# Editing a helical minibinder against a Saccharibacteria NUDIX hydrolase

Target, a NUDIX hydrolase sequence from Candidatus Saccharibacteria: MHSYSDEETRQWFTSLEHRVSSATVALRTVDGKVLVLKATYKDYWSFPGGIIDTRETPRAAAVRECLEEVNIQLSEDELEFVMVVDRVSEYAHTYQFVFQATVAAEVLEGAKIDKREIEMFDVVMADMIVAGNRHYSQTTLAWARGERGYREQVFGAGARE

Starting binder, 63 residues: SIFDDDKITLDEAEKYLEFLRRKRAEANKLSDSEDKERKKADIEILMALQIRIARRIRKKENQ

Modelled complex:
């Protein structure tokens, strides 16, 4: 029986197509407010989130990003899964995992950002996101419209409802 | 690779982020909205990766 070395196994998995993935969290209150932020490298508002590290689960990444971006410590069991977005651009094919967590208003009031990466944050009524009070990511708009489950986003093909 | 935090310094990571910011600014000048959206989507993915790398380097250096 042929057995494979660890190096051969590692090389096989390295040769497979990999998809960069991200996790994001809508931090909301029971009265319909949600934390949005504007990263220094974007020209739109979005939820806290970022790239999932090697050997990190989407839930773990969501918790880590909330702590790193807005200094809010969650546990993984506070996360509710909302949707996964299959995102296609010219050179990339990625997955974005979207969670939400319901927190007390004072938790959001205690948010702290690092200005090197996050330009500003705000706590807004989700209805204002739908109304377009600012320029938001498509994922943030989809969440505010109540979308759940699986969705696709092809950049440059126009907006989807 | 510029996306390997064992292979670059924080200064190098921040220089690549500045390069990507300039590329995004150039893409914002495109008149065709679909070309602009396509170009920006890839640039923003690369920026997110580099920001993650820079955070990991800072964490190592502060410990």
């Amino acid at each position: 029986m042929h057995s494979y070395s660890d190096e051969e196994t590692r090389q096989w998995f390295t040769s497979l197509e990999h998809r960069v993935s991200s996790a994001t969290v809508a931090l909301r209150t029971v009265d319909g407010k949600v934390l949005v932020l504007k990263a220094t490298y974007k020209d739109y508002w979005s939820f806290p989130g970022g790239i999932i590290d090697t050997r990190e689960t989407p839930r773990a990444a969501a918790v880590r990003e909330c702590l790193e971006e807005v200094n809010i410590q969650l546990s993984e069991d506070e996360l509710e899964f909302v949707m996964v977005v299959d995102r296609v651009s010219e050179y990339a094919h990625t997955y974005q995992f979207v969670f939400q967590a319901t927190v007390a208003a004072e938790v959001l009031e205690g948010a702290k950002i690092d200005k090197r990466e996050i330009e500003m944050f705000d706590v807004v009524m989700a209805d204002m996101i739908v109304a377009g009070n600012r320029h938001y990511s498509q994922t943030t708009l989809a969440w505010a419209r109540g979308e759940r489950g699986y969705r696709e986003q092809v950049f440059g093909a126009g907006a989807r409802e | 690779s510029i996306f390997d935090d064992d292979k670059i310094t924080l200064d190098e990571a921040e220089k690549y982020l500045e390069f990507l910011r300039r590329k995004r600014a150039e893409a914002n000048k495109l008149s065709d909205s679909e070309d602009k959206e396509r170009k920006k989507a890839d640039i923003e993915i690369l920026m997110a990766l580099q920001i993650r790398i820079a955070r990991r380097i800072r964490k190592k250096e502060n410990q």

The site takes in the target's Y41–Y44 loop, I51 and D53, a largely acidic patch formed by E65, E68, E69 and E117, the S89–A92 loop, and F155 and G156 near the C terminus. The binder lays its second helix across this surface, while its first helix reaches the Y41 loop.

Every structure here is a model, and every binding outcome is a prediction drawn from it, not a measurement. Each variant is built on and compared with the parent, the best design so far.

1. Relative to the parent, N28V with R38S is predicted to bind worse. On the binder's first helix, valine cannot make the hydrogen bond that N28 gives target D43. On the second, S38 trades arginine's packing against target G156 for a hydrogen bond to the E90 backbone and contact with F155, while binder E34 and E37 also leave G156. Either edit could be responsible, and both are dropped.

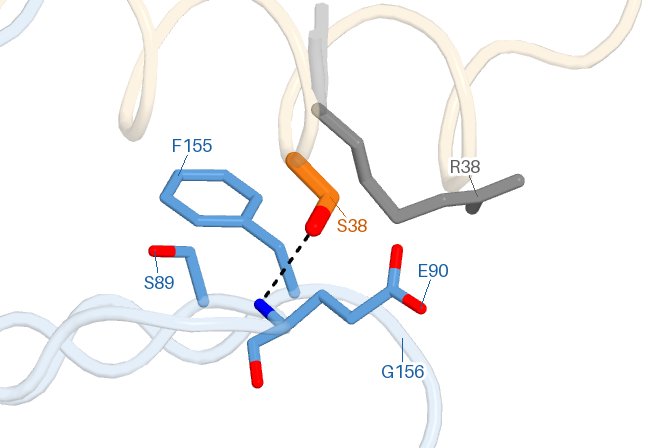
R38S near target S89, E90, F155 and G156, with the old side chain gray, the new one orange and target residues blue. Throughout, dashed lines are the polar contacts of just the one model drawn; the description keeps to bonds found in a majority of the models.

2. With R52N and R56Y, the modelled binder holds the target less tightly. Binder R52 forms salt bridges with target D53 and E68, and R56 also pairs with D53. Asparagine manages a hydrogen bond to D53 and packs against target I51, tyrosine finds no lasting partner, and the pose shifts. Removing positive charge opposite acidic residues is the likely cost, and the parent stays.

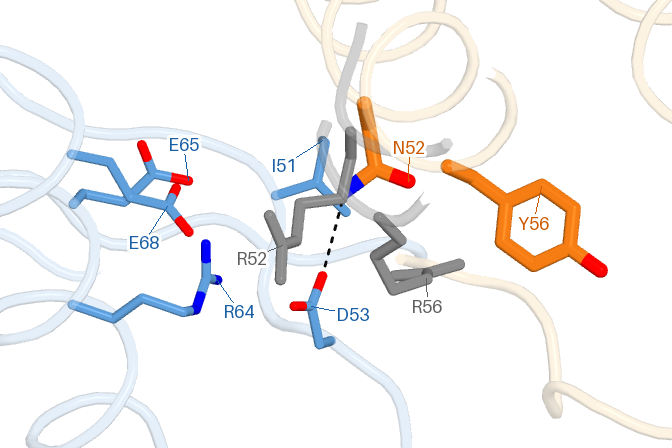
R52N and R56Y with target I51, D53, R64, E65 and E68.

3. The model suggests that A48G with R56K leaves the interface about as strong. Glycine gives up most of the contact between the binder's A48 methyl and target I51, whereas lysine preserves the salt bridge to target D53. Binder N28 also loses its hydrogen bond, with no evident net penalty. A tie does not displace the parent.

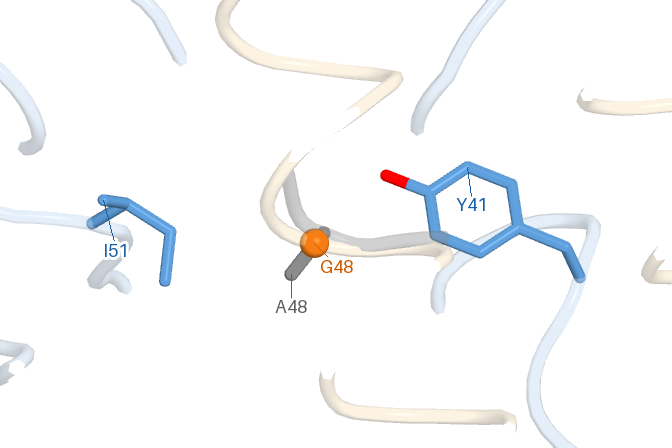
A48G beside target Y41 and I51.

4. With R24F and E37S in place, predicted binding is much the same. Binder R24 hydrogen-bonds to the backbone of target Y41, while phenylalanine simply rests against D43. S37 stops packing on target F155 but still hydrogen-bonds to the G156 backbone. Neither original side chain seems essential here, though the edits are not kept.

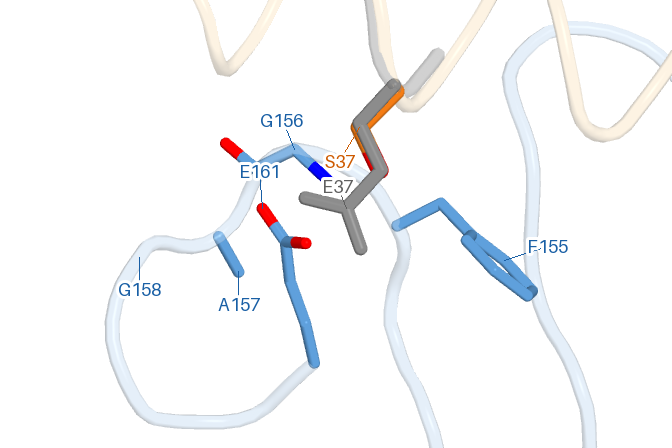
E37S beside the target's F155–G158 segment and E161.

5. The binder bearing R24Y and D42N falls far below the parent in predicted binding. It has no reliable placement on the target, and is discarded. In the parent, binder D42 hydrogen-bonds to target S89 and the backbone of E90, Y91 and A92. A carboxylate suits a loop offering backbone NH groups, and asparagine replaces one accepting oxygen with a donor. Since position 24 tolerated an aromatic ring in variant 4, D42N is the stronger suspect.

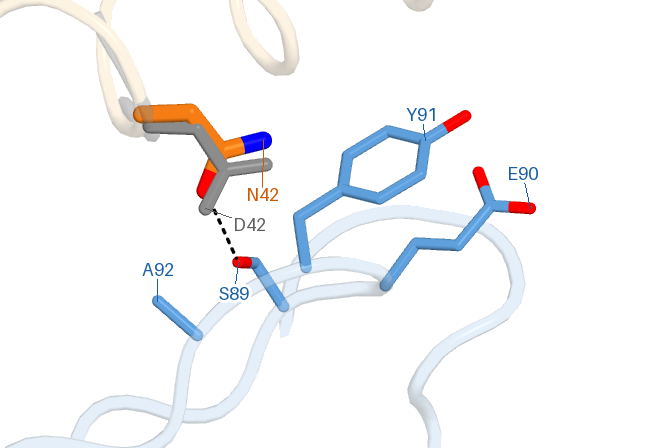
D42N at the target loop of S89, E90, Y91 and A92.

6. R38L with D42S is expected to bind far worse than the parent. The model cannot settle on a complex, so there are no new contacts to inspect. Serine is probably too short to replace the binder's aspartate in the target's S89–A92 loop, although leucine in place of R38, beside target G156, may contribute. Neither edit goes forward.

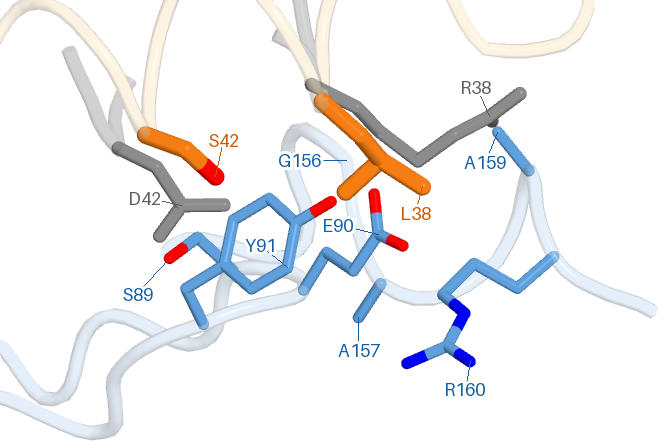
R38L and D42S with target S89, E90, Y91 and G156.

7. With R38Q and R55E, the binder appears in the model to bind far less tightly. No convincing pose remains. Binder R55 sits among target E65, E68, E69 and E117 and forms salt bridges with them, so a glutamate here would turn attraction into repulsion. That seems a likelier cause than the change at 38, and the parent stands.

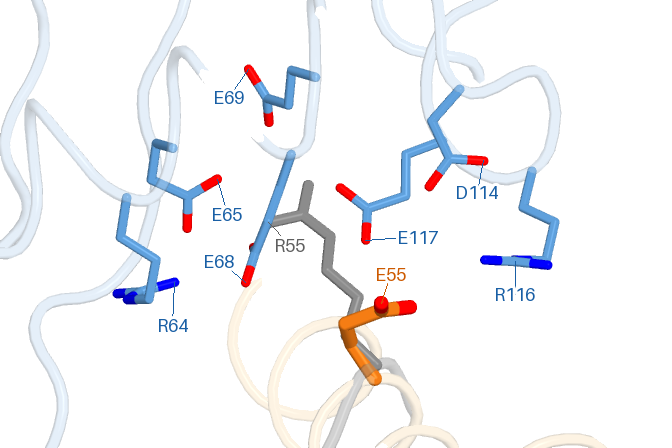
R55E facing target R64, E65, E68, E69 and E117.

8. The model has K39R with A48P weakening the interface severely. Binder K39 has no persistent target contact, and arginine keeps its charge. A48, however, lies mid-helix against target I51, where proline would remove a backbone hydrogen bond and tend to kink the helix. That could explain why no dependable pose emerges, and the pair is dropped.

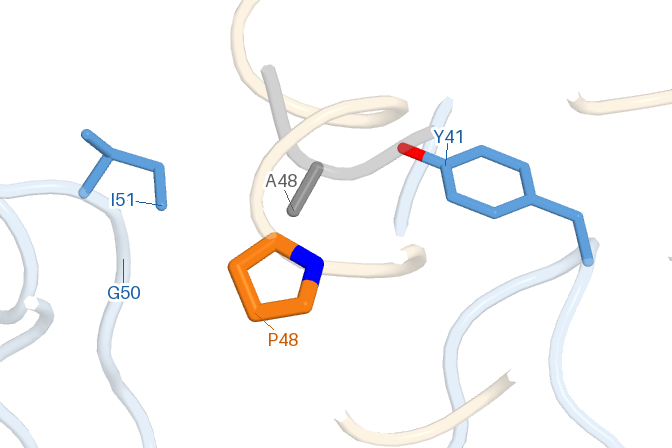
A48P near target Y41, G50 and I51.

9. With E34D and E37K in place, the binder is predicted to bind about equally well. Binder D34 still rests on target G156, while K37 loses the hydrogen bond to that residue and only grazes it and F155. This end of the helix apparently tolerates even a charge reversal. The parent is unchanged.

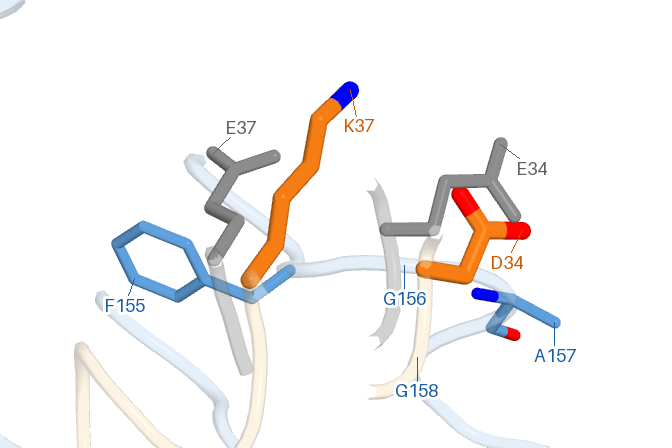
E34D and E37K beside target F155, G156, A157 and G158.

10. The variant carrying N28E and A48P greatly underperforms the parent in the prediction. Again it cannot be placed with confidence, and is set aside. Glutamate at binder position 28 would face the like charge of target D43, but the edit shared with variant 8 is the proline, which points to distortion of the helix over target I51.

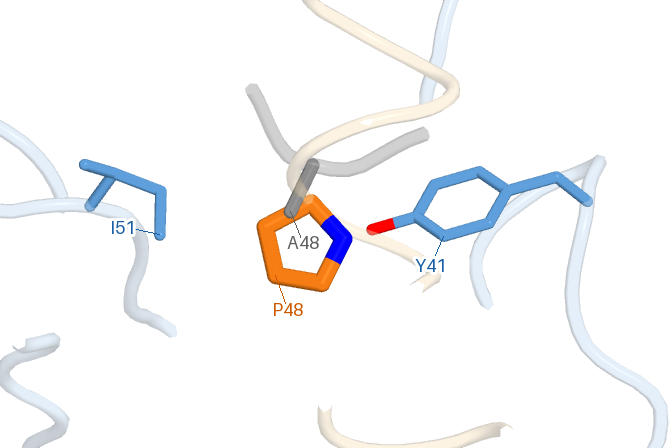
A48P with target Y41 and I51.

11. Relative to the parent, R38S with I45A is predicted to bind better. As in variant 1, binder S38 leaves target G156 to hydrogen-bond to the E90 backbone and pack against F155. Binder I45 only brushes target S89, A92 and T94, and alanine stays in light contact with the last two. Binder E37 gains a hydrogen bond to target Q138, and R21 and R24 pack on target Y41 and Y44. Less bulk may let the helix seat better, but R38S lost in different company and I45A is not tested alone, so the credit belongs to the pair. This becomes the parent.

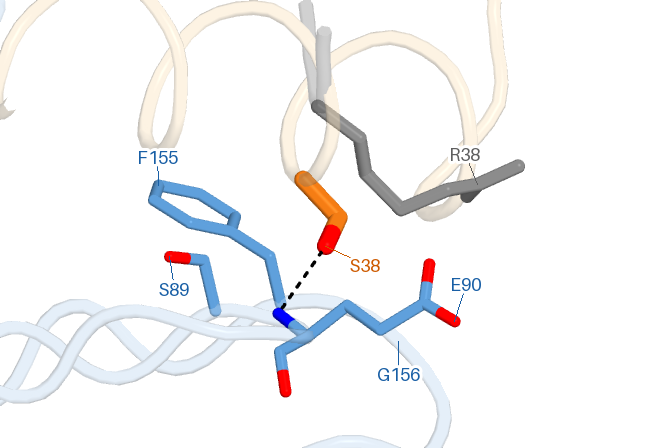
R38S with target S89, E90, F155 and G156.

12. With D42E and N62I, modelled binding is far weaker than the new parent's. No trustworthy pose is found, and the edits are dropped. Binder N62 hardly reaches target R116, so suspicion falls on position 42. Glutamate keeps the charge but adds a methylene, suggesting that the target's S89–A92 loop needs the carboxylate at aspartate's exact reach.

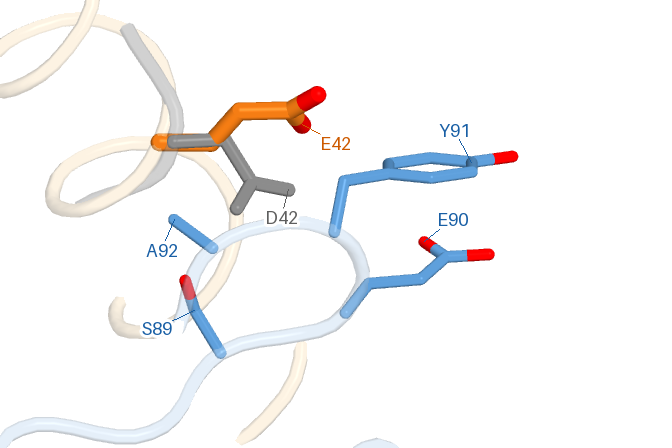
D42E, laid onto the parent's pose, with target S89, E90, Y91 and A92.

13. The model suggests that D35M with R52F greatly weakens the interface. Binder D35 only skims target G156, whereas R52 lies along target I51 and pairs with D53 and E68. Phenylalanine could supply packing but no salt bridges, which may be why the complex is no longer well defined. The parent is retained.

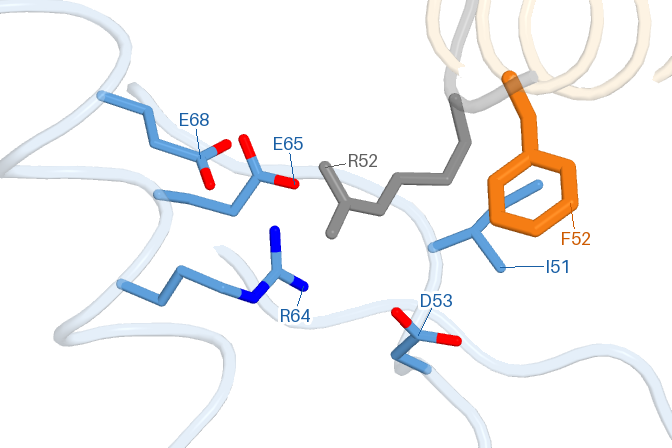
R52F among target I51, D53, R64, E65 and E68.

14. With L49P and K59E in place, expected binding is far worse. The model offers no firm pose, and both edits are plausible causes. Proline interrupts the helix where binder L49 covers target V20 and I51, and glutamate reverses the charge that binder K59 presents to target E68. Neither is kept.

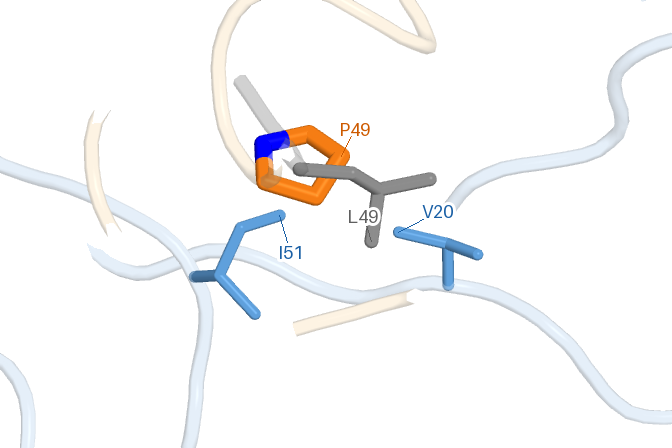
L49P, laid onto the parent's pose, beside target V20 and I51.

15. The binder bearing E18D and R56Y is predicted to fall well behind the parent, by a large margin. It has no credible pose and is discarded. Binder E18 makes only glancing contact with target Y41, while tyrosine at 56 forfeits the salt bridge to target D53. That echoes variant 2, though the contacts do not explain why the drop is larger here.

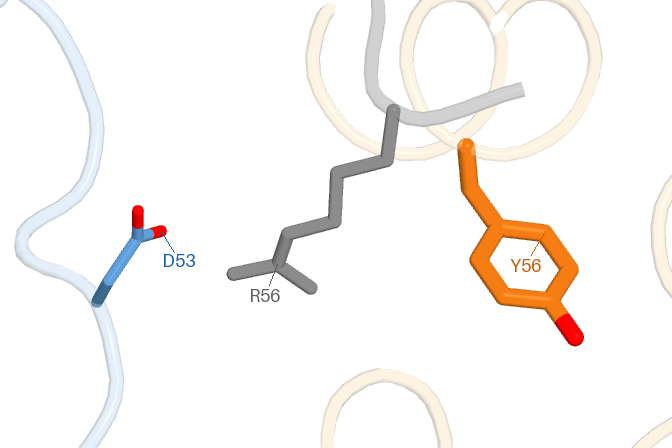
R56Y opposite target D53.

16. A45L with A48G is predicted to bind worse than the parent. Binder L45 adds packing against target V20 and T94, but D42 loses its hydrogen bond to the target's A92 backbone and L49 comes off V20. Glycine again largely gives up target I51. As A48G was tolerated in variant 3, crowding by leucine is a reasonable guess. The parent keeps both alanines.

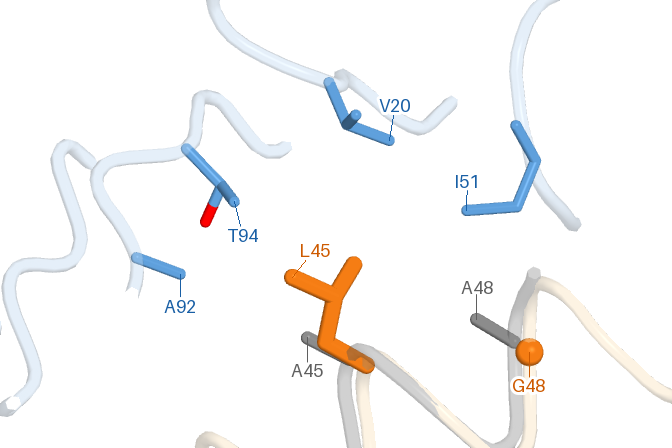
A45L and A48G with target V20, I51, A92 and T94.

17. With L17T and E37D, the modelled binder holds the target less tightly. Binder T17 still contacts target Y41, albeit with less hydrophobic surface. The shorter D37 loses the hydrogen bond to target Q138 and most of its contact with F155. Position 37 was permissive earlier, so either its Q138 contact now matters or L17T bears the cost. Both edits are dropped.

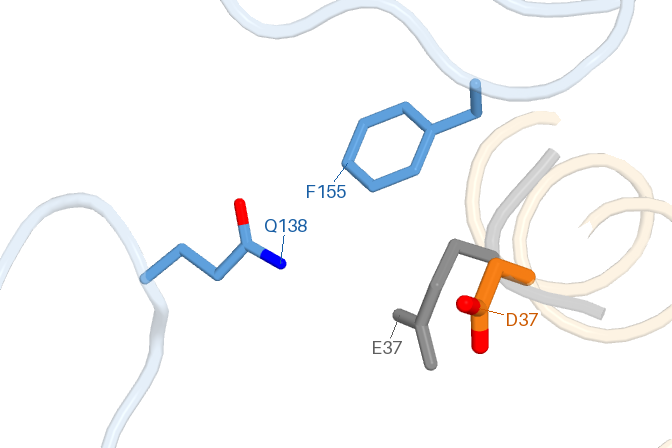
E37D near target Q138 and F155.

18. The model has I53A with R56K strengthening the interface. Binder position 53 has no lasting target contact before or after, and K56 keeps the salt bridge to target D53. Elsewhere, binder R24 and N28 engage target D43, while M47 leaves target Y41 and K42. These contacts do not clearly explain the gain. Alanine may alter the binder's own packing, but neither edit is isolated. Both are kept.

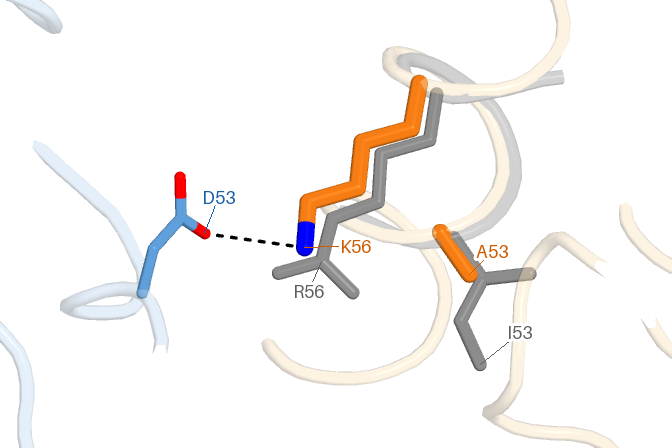
R56K and I53A with target D53.

Variant 18 is the best design overall. It carries R38S, I45A, I53A and R56K, has a confidently modelled interface, and is predicted to bind far better than the start.

Final binder: SIFDDDKITLDEAEKYLEFLRRKRAEANKLSDSEDKESKKADIEALMALQIRAARKIRKKENQ

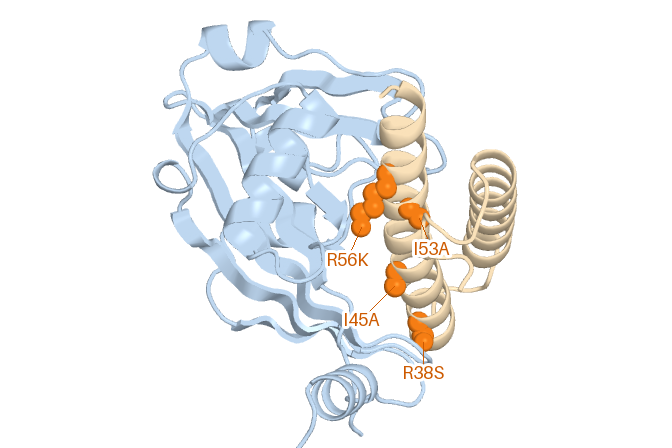
The final complex, with the target pale blue, the binder pale orange and the side chains that differ from the start as orange spheres.

For this target, the predictions favor an unbroken helix with an aspartate anchor toward one end and a basic face toward the other. Binder D42 fits the target's S89–A92 loop, and every variant replacing it, with asparagine, serine or glutamate, loses its pose. Binder R52, R55, K56 and K59, joined by R58, meet target D53 and the acidic patch of E65, E68, E69 and E117. Lysine or arginine serves at 56, but neutral, aromatic or acidic replacements on this face appear only in variants predicted to bind worse.

Between these regions, the predictions favor keeping binder A48 and L49 over target I51 and V20, and avoiding proline at either position. Small side chains at binder 38 and 45 do well together, with serine reaching the target's E90 backbone, while added bulk at 45 looks unhelpful. Binder positions 24, 34 and 37 are more forgiving in the starting design, though E37 is worth keeping once it reaches target Q138, as is L17 against target Y41.